The target is a T9SS type A sorting domain-containing protein from Arachidicoccus: MKKFIQYSLTAVAFTLMTAFAKADNIYGNINVLSNGIVKVMISDVPTAHEISVSDANGNSLYELSNMKAGSFKNIDFSMVPDGTYYIKVENNRSIETTQVDKIDGAVTISSKSSLFVKPIFRREGDVLNVFFSNPDQKDIEINVYNQNGSLINTVKSDAASIAKGFDFSKSLHGNYKVVLSQDSYVFSTDFDF

The starting design is a 63-residue minibinder: MEKETFKEKDDKKAVKRFRRLLKVLKEVQYYADLPDPTEKDRKKKEKLARELDAEFLKLESGE

Computed backbone of the complex, before any changes:
Amino acid sequence: MKKFIQYSLTAVAFTLMTAFAKADNIYGNINVLSNGIVKVMISDVPTAHEISVSDANGNSLYELSNMKAGSFKNIDFSMVPDGTYYIKVENNRSIETTQVDKIDGAVTISSKSSLFVKPIFRREGDVLNVFFSNPDQKDIEINVYNQNGSLINTVKSDAASIAKGFDFSKSLHGNYKVVLSQDSYVFSTDFDF
Amino acid sequence: MEKETFKEKDDKKAVKRFRRLLKVLKEVQYYADLPDPTEKDRKKKEKLARELDAEFLKLESGE
């Protein structure tokens, strides 16, 4: 009788821990293991991936670049203070961010990661195209600078997707810089013609 | 002070490719967000992630 009751409570506890223990993403699958260890498994998509860990203040605690497709890394949170941490899985096209919380020595993760898709700057002749996925409809700004560093145009938007072409065919020859910014993210490209 | 040095213009072909990329992105995110994925769901996610990679390459290269 007592063993049956104990078994039932144990089964319920394991189910709840498993529900808070995983975050499946596009490129990184993250699992909480025992003893404050978090496993980050990299997808089979053949591109270079980087794993980084930061604290809530943005201080970098750990970085590992050139992760092979299908590989994994165990990250040990057992010796860090309680608090909030962020695991980022990054490649040339996106940043996946997963929140890790350590409370009273227990590590949990968000079941859903945030995804930032980097802007695509594509030159076609004298036209520079800017493509940006903005599903959360946050404010973005695209600034165009001439070779003297002067701001010559600004595009502001909160559209869920942005596809904007800048045609320089009648512009003065020289170097131009196009900068897309959203919150703390800043991406730019230089081009000349 | 400085005169305008460019015109804004949409590349209709590139916009269409970008919208296709966004469709594939939504599909892969759907499978990535499943709370209890099956093996079949995980295989579908991997297939869609490879499709997404192909769509990025097309958009980046202009093909």
């Amino acid at each position: 009788m007592k063993k049956f009751i104990q078994y039932s409570l144990t089964a319920v506890a394991f189910t709840l821990m498993t529900a808070f223990a995983k975050a499946d993403n596009i490129y990184g699958n993250i699992n909480v293991l025992s003893n404050g260890i978090v496993k980050v498994m990299i997808s089979d998509v053949p591109t270079a991936h980087e794993i980084s860990v930061s604290d809530a203040n943005g201080n970098s605690l750990y970085e590992l670049s050139n992760m092979k497709a299908g590989s994994f890394k165990n990250i040990d949170f057992s010796m860090v203070p309680d608090g909030t941490y962020y695991i980022k899985v990054e490649n040339n096209r996106s940043i996946e961010t997963t929140q890790v919380d350590k409370i009273d020595g227990a590590v949990t993760i968000s079941s859903k990661s945030s995804l930032f898709v980097k802007p695509i700057f594509r030159r076609e002749g004298d036209v520079l195209n800017v493509f940006f996925s903005n599903p959360d409809q946050k404010d973005i700004e695209i600034n165009v600078y001439n070779q003297n560093g002067s701001l010559i145009n600004t595009v502001k938007s909160d559209a869920a997707s942005i596809a904007k072409g800048f045609d320089f065919s009648k512009s003065l020859h020289g170097n131009y810089k196009v900068v897309l910014s959203q919150d703390s993210y800043v991406f730019s490209t230089d081009f000349d013609f | 002070m400085e005169k305008e040095t460019f015109k804004e213009k949409d590349d209709k072909k590139a916009v269409k490719r970008f919208r296709r990329l966004l469709k594939v992105l939504k599909e892969v995110q759907y499978y990535a967000d499943l709370p209890d994925p099956t093996e079949k769901d995980r295989k579908k996610k991997e297939k869609l992630a490879r499709e997404l990679d192909a769509e990025f390459l097309k958009l980046e290269s202009g093909e």

The site consists of target strands and loops. The binder's N-terminal strand and loop lie along the edge around target G165, while its two helices cover a nonpolar patch (target V117, I120, F131) and the polar surroundings of target N25 and R93. All structures and binding effects here are computed predictions, not experimental findings. Each mutant is compared with the template, the best design so far.

## Mutant 1: F6Y/E46A

Strand residue F6 packs against target V144, I152, N153, F166 and F168; E46 in helix 2 has no steady partner. Predicted affinity is essentially unchanged. Y6 lies elsewhere, hydrogen-bonding to the target A163 backbone and packing on K164 and G165, perhaps an even trade.

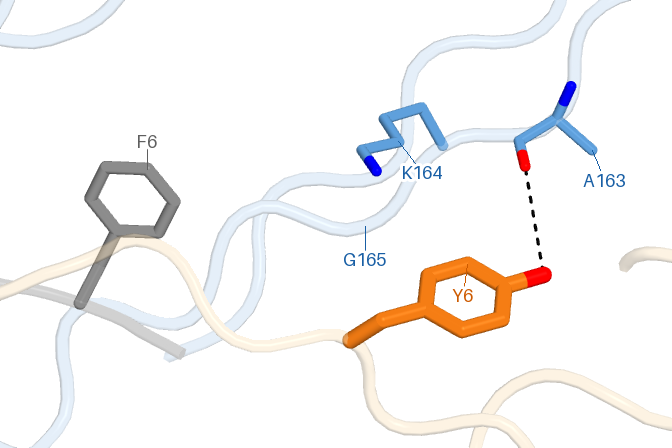
F6Y near target A163, K164 and G165, with the old binder overlaid on the new pose (old side chain gray, new orange, target residues blue). Throughout, dashed lines are the polar contacts of just the one model drawn; the discussion ignores those that don't recur across predictions.

## Mutant 2: E2Q/D33Q/D53L/L59Y

Loop residue E2 is free, and D33 in helix 1 touches target K112. In helix 2, D53 forms a salt bridge with target R93, and L59 packs on target I120 and F131. The result is a large predicted loss, with no reliable pose. Removing the salt bridge is one possible cause.

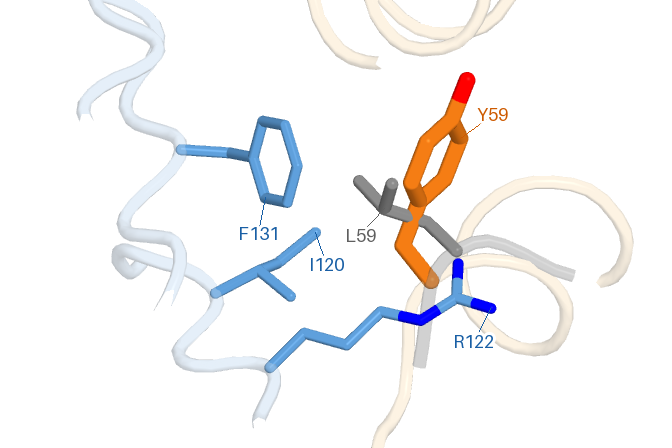
L59Y with target I120, R122 and F131.

## Mutant 3: E8R/R19A/F56Q/L59Q

Loop residue E8 pairs with target K164, and R19 in helix 1 is free. F56 in helix 2 covers target R93, V117 and I120, beside L59. Predicted affinity decreases sharply. The pose shifts and R8 finds no partner. Both glutamines make hydrogen bonds, but these probably compensate poorly for lost nonpolar packing.

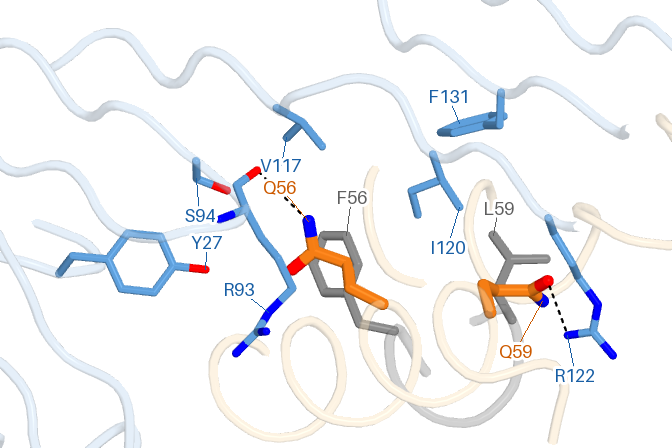
F56Q/L59Q with target R93, V117, I120, R122 and F131.

## Mutant 4: D33S/D53K

D33 rests on target K112, while D53 touches target V45 and pairs with R93. This pair of mutations is expected to reduce affinity. S33 loses its contact, and K53 reaches the target P46 backbone instead. A positive charge likely suits the arginine's neighborhood poorly.

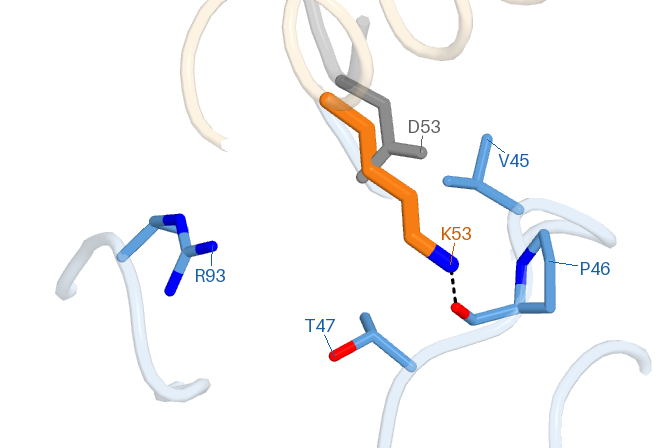
D53K with target V45, P46 and R93.

## Mutant 5: E2Q/K45M

E2 has no steady contact; K45 in helix 2 hydrogen-bonds to target N29 and the N25 backbone. Predicted affinity decreases. Q2 stays free and M45 only grazes target D24 and N25, suggesting that the lysine's amino group matters.

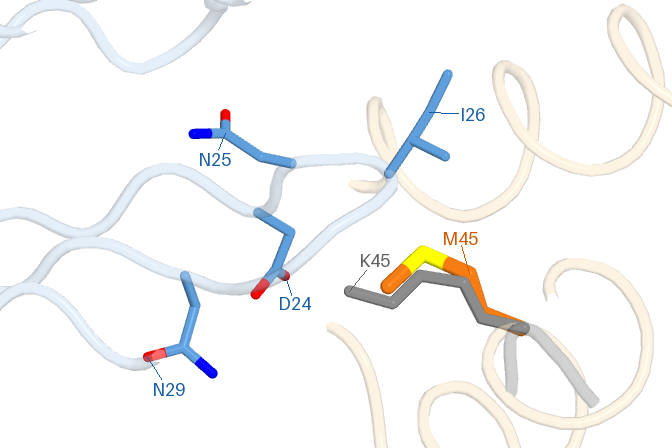
K45M with target D24, N25 and N29.

## Mutant 6: F6Y/K7D/D10N/V28A

F6 occupies the patch around target I152, and K7 pairs its backbone with target D167. Loop residue D10 skims target A163 to G165, and V28 in helix 1 touches target I26. Predicted affinity increases, and this mutant becomes the template.

Y6 hydrogen-bonds to target S161 and N10 to target N129, while A28 keeps its contact. D7 pairs its backbone with target A163 and forms a salt bridge with K164. The strand's new register may explain the gain, though no single mutation can be credited.

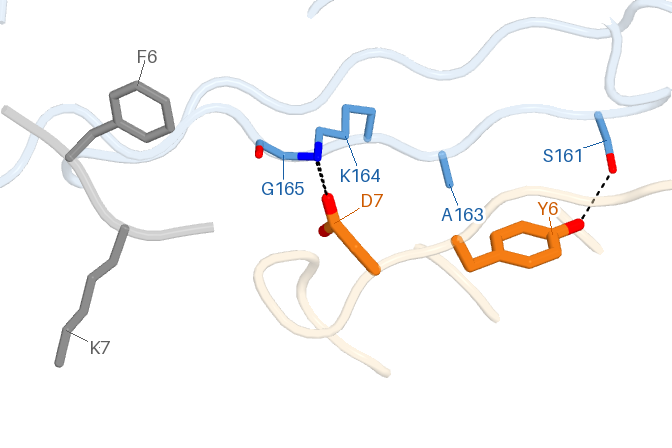
F6Y/K7D near target S161, A163, K164 and G165, with the old binder overlaid on the new pose.

## Mutant 7: L57V/L59F

In helix 2, L57 touches target R93 and L59 covers target I120 and F131. Predicted affinity holds steady, so the template stays. V57 nearly loses contact, while F59 keeps the packing and adds target R122. There appears to be room for a nonpolar ring.

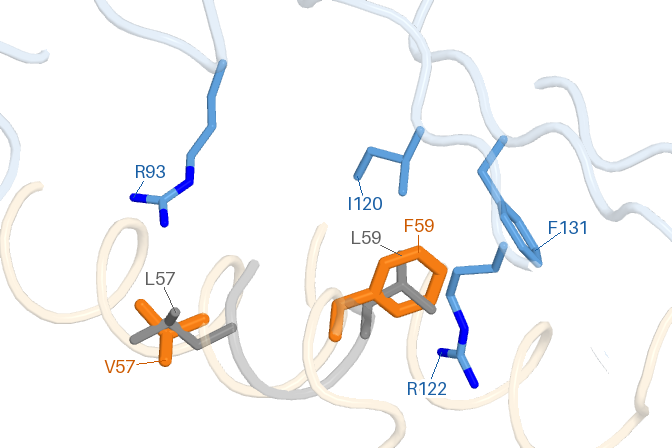
L57V/L59F with target R93, I120, R122 and F131.

## Mutant 8: K3D/L22S/K45S/D53L

Loop residue K3 now pairs with target D158, and L22 in helix 1 touches target S133. K45 and D53 hold target N29 and R93, respectively. A large loss is predicted, and no dependable pose emerges. Removing two salt bridges and K45's amino group together may be too much.

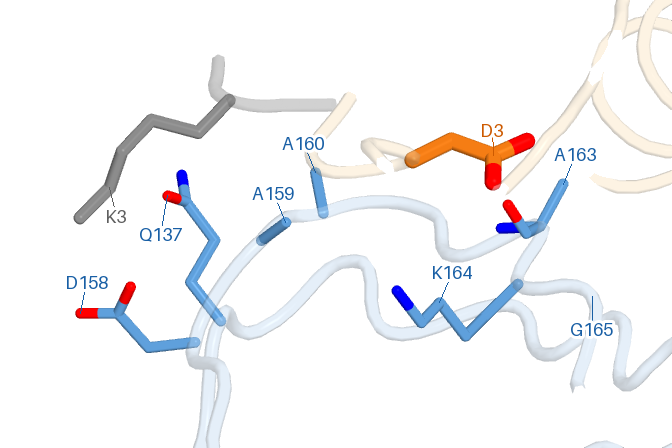
K3D, overlaid on the template's pose, near target D158, A159 and A160.

## Mutant 9: K3F/Y6F/N10D/D11S

K3, Y6 and N10 bond to target D158, S161 and N129, respectively; loop residue D11 sits near the like-charged target E124. No clear change in affinity is predicted. F3 takes the patch at target I152 and F168, F6 moves to target D167, and D10 and S11 make only slight contact. New packing may offset the lost polar bonds.

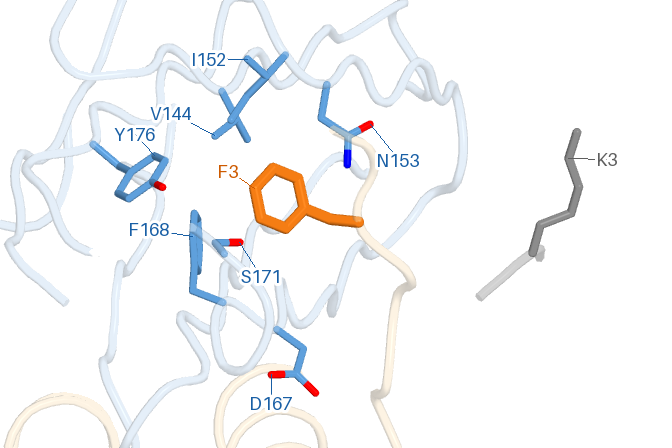
K3F near target I152, N153 and F168, with the old binder overlaid on the new pose.

## Mutant 10: E4F/T5D/D36N/S61T

In the strand, E4 brushes target A159 and S161, and T5 pairs its backbone with target S161 and A163. Loop residue D36 is free, and S61 in helix 2 grazes target R122. Predicted affinity stays level, and the template is kept. F4 packs on target S161 and A163, and D5 bonds to target S157 and K164. Binder K9 and L57 lose contacts, possibly cancelling these additions.

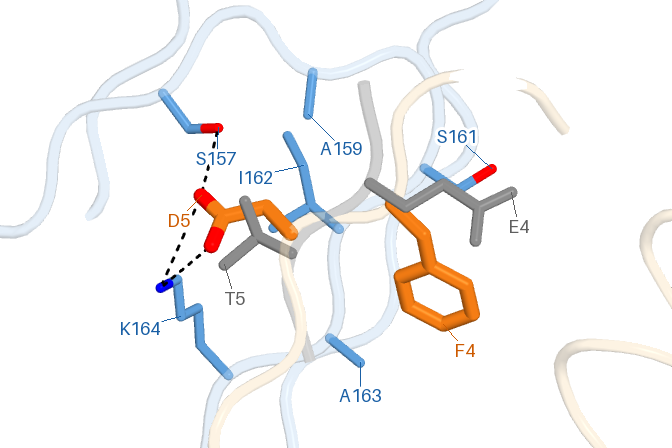
E4F/T5D with target S157, S161, A163 and K164.

## Mutant 11: T5D/D33N

T5 holds the target strand through its backbone, and D33 now only brushes target K112. The mutations are expected to enhance affinity, making this the new template.

D5 keeps the backbone pairing and adds a hydrogen bond to target S157 and a salt bridge with K164. Y6 gains packing on target S161 and I162, while N33 remains marginal. D5 seems the likelier contributor, but its similar bonds bring no predicted gain in mutant 10, so credit stays with the pair.

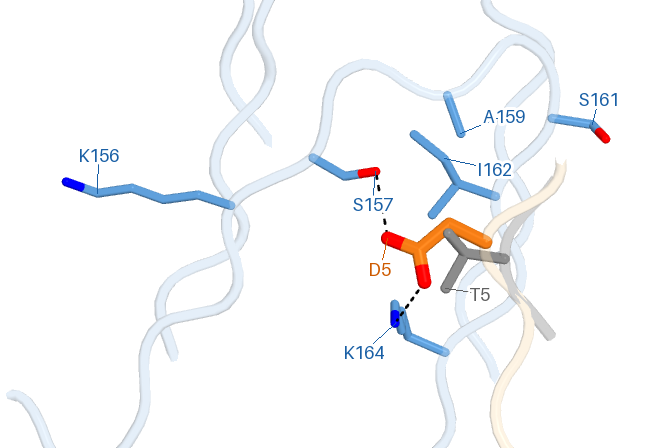
T5D with target S157, S161, I162 and K164.

## Mutant 12: D7T/E46Q/F56Y/K58A

D7 lies against target K164, and E46 hydrogen-bonds to target S43 and D44. F56 covers target R93, V117 and I120, while nearby K58 grazes target R122. Predicted affinity decreases. T7 keeps the contacts and A58 stays marginal, but Q46 loses both hydrogen bonds. Y56 trades packing on target V117 for backbone bonds to K118 and P119. Either loss could matter.

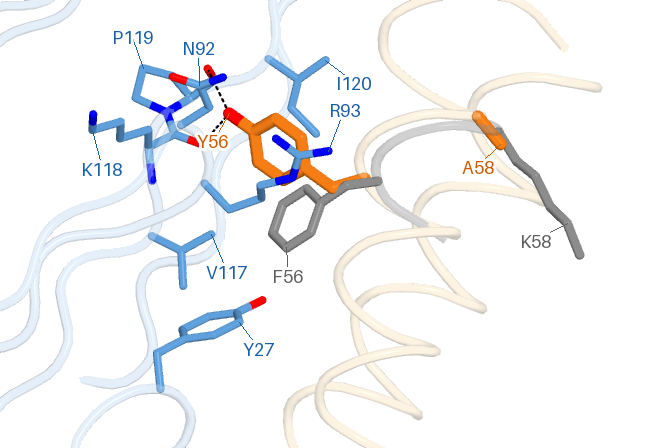
F56Y/K58A with target R93, V117, K118, P119 and I120.

## Mutant 13: K3A/F18Y/L21A/L59I

K3 pairs with target D158, and L59 covers target I120 and F131. In helix 1, F18 packs on target F131, F132 and S161, and L21 skims target I120. The outcome is a predicted loss. A3 gives up the salt bridge, A21 touches nothing, and I59 keeps its partners. Y18 exchanges some packing for bonds to the target F132 and S133 backbones, apparently too little to compensate.

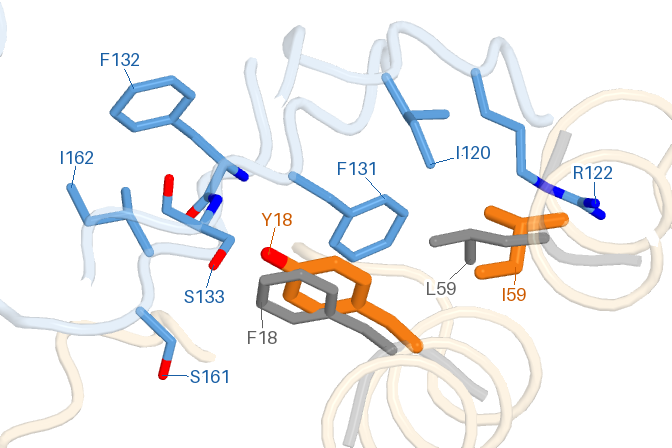
F18Y/L59I with target I120, F131, F132 and S133.

## Mutant 14: D5K/K9L/P37G/L59I

D5 bonds to target S157 and K164, and L59 sits on target I120 and F131. In the loops, K9 touches target G165 and P37 grazes target K22 and D24. Affinity is expected to decrease. The pose shifts: L9 packs on target N129 and F131, G37 is free, and I59 keeps its partners, but K5 and K3 lose their salt bridges and strand pairing. Repulsion between K5 and target K164 may displace the strand.

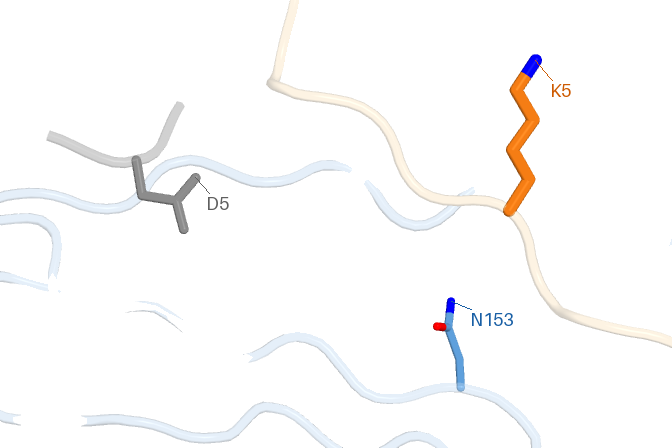
D5K near target N153, with the old binder overlaid on the new pose.

## Mutant 15: F18L/L25Q/A28P/D53S

Along helix 1, F18, L25 and A28 pack on target F131, V117 and I26, respectively; D53 pairs with target R93. Predicted affinity decreases steeply, leaving no trustworthy pose. Proline may distort the helix, while the other mutations plausibly cost packing and a salt bridge.

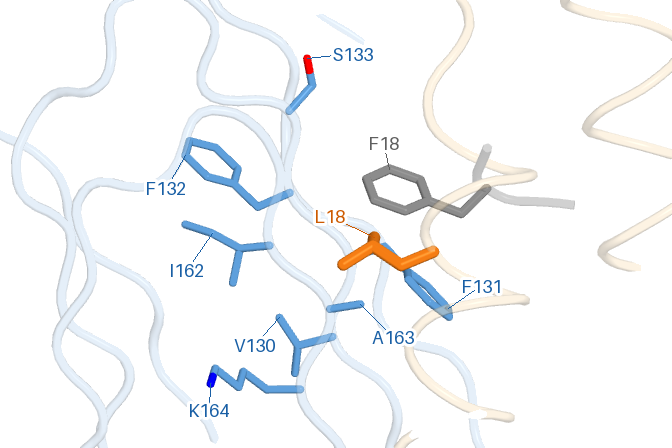
F18L, overlaid on the template's pose, near target F131, F132 and S133.

## Mutant 16: N10Q/A32V

N10 hydrogen-bonds to target N129 and the K164 backbone; A32 in helix 1 touches target N25. Predicted affinity is about the same, so neither mutation is kept. Q10 retains only the N129 hydrogen bond, and V32 also reaches target I26. Both positions seem to tolerate a little extra bulk.

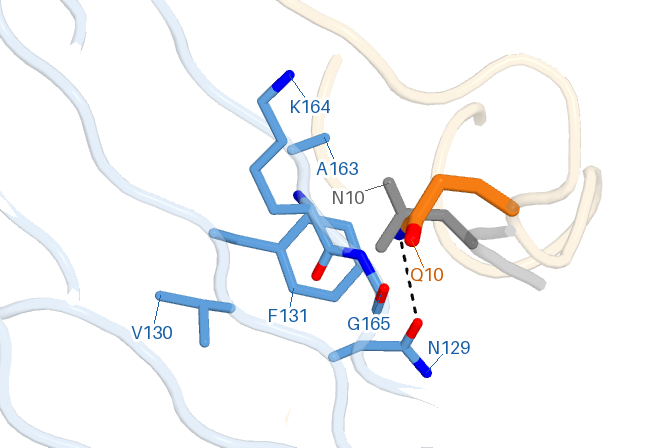
N10Q with target N129, A163 and K164.

## Mutant 17: E4F/F56M

E4 makes slight contact with target A159 and S161, and F56 packs on target R93, V117 and I120. A loss of affinity is predicted. M56 keeps those partners, though a flexible chain may fit them less well than a ring. F4 packs on target S161 and A163 while Y6 loses its hold on S161 and I162, so either mutation could be responsible.

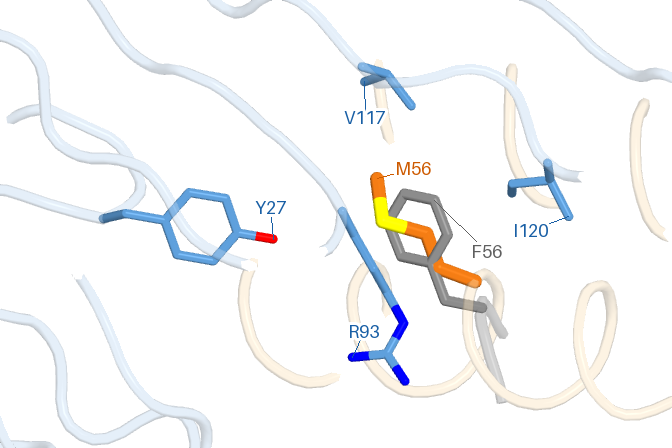
F56M with target R93, V117 and I120.

## Mutant 18: E4K/L21W/P37H/E60D

E4, L21 and P37 only brush the target, whereas E60 in helix 2 forms a salt bridge with target R93. These mutations are expected to reduce affinity. K4 stays marginal, W21 packs on target V117 and S133, and H37 bonds to target D24. However, the shorter D60 loses R93 and F56 loses V117, which may outweigh the additions.

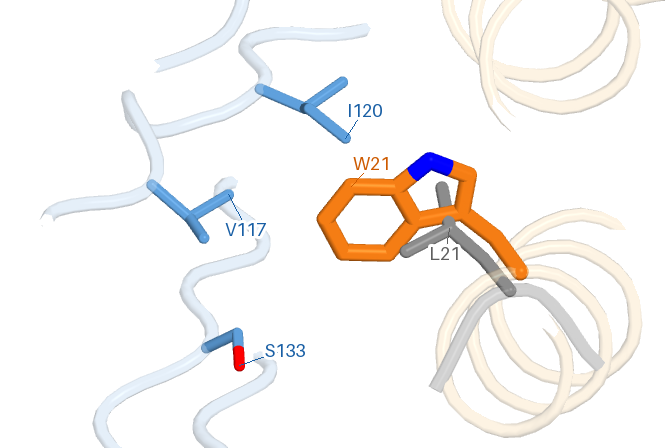
L21W with target V117, I120 and S133.

## The final design and what the target favors

The best design is mutant 11, which carries T5D/F6Y/K7D/D10N/V28A/D33N and shows a large predicted gain over the start, with a confidently modelled interface: MEKEDYDEKNDKKAVKRFRRLLKVLKEAQYYANLPDPTEKDRKKKEKLARELDAEFLKLESGE

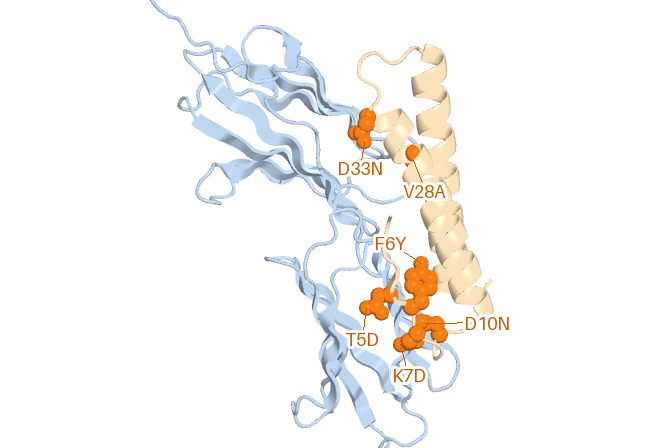
The final complex, with the target pale blue, the binder pale orange and side chains that differ from the start as orange spheres.

The predictions favor an N-terminal segment paired with the target backbone from A160 to G165. Its side chains complement that edge: K3 meets target D158, acidic D5 and D7 lie by target K164, Y6 bonds to target S161, and an amide at position 10 reaches target N129.

On the helices, they favor phenylalanine at 18 and 56 and leucine or phenylalanine at 59, covering target V117, I120 and F131. Around this patch, K45 donates hydrogen bonds to target N25 and N29, and D53 and E60 pair with target R93.

The changes to avoid are replacing F18, K45, D53 or F56, putting lysine at 5 or a polar group at 59, and shortening E60. Each appears only in mutants with predicted losses, though always alongside other mutations. Extra contacts are not enough for a predicted gain when established ones are lost.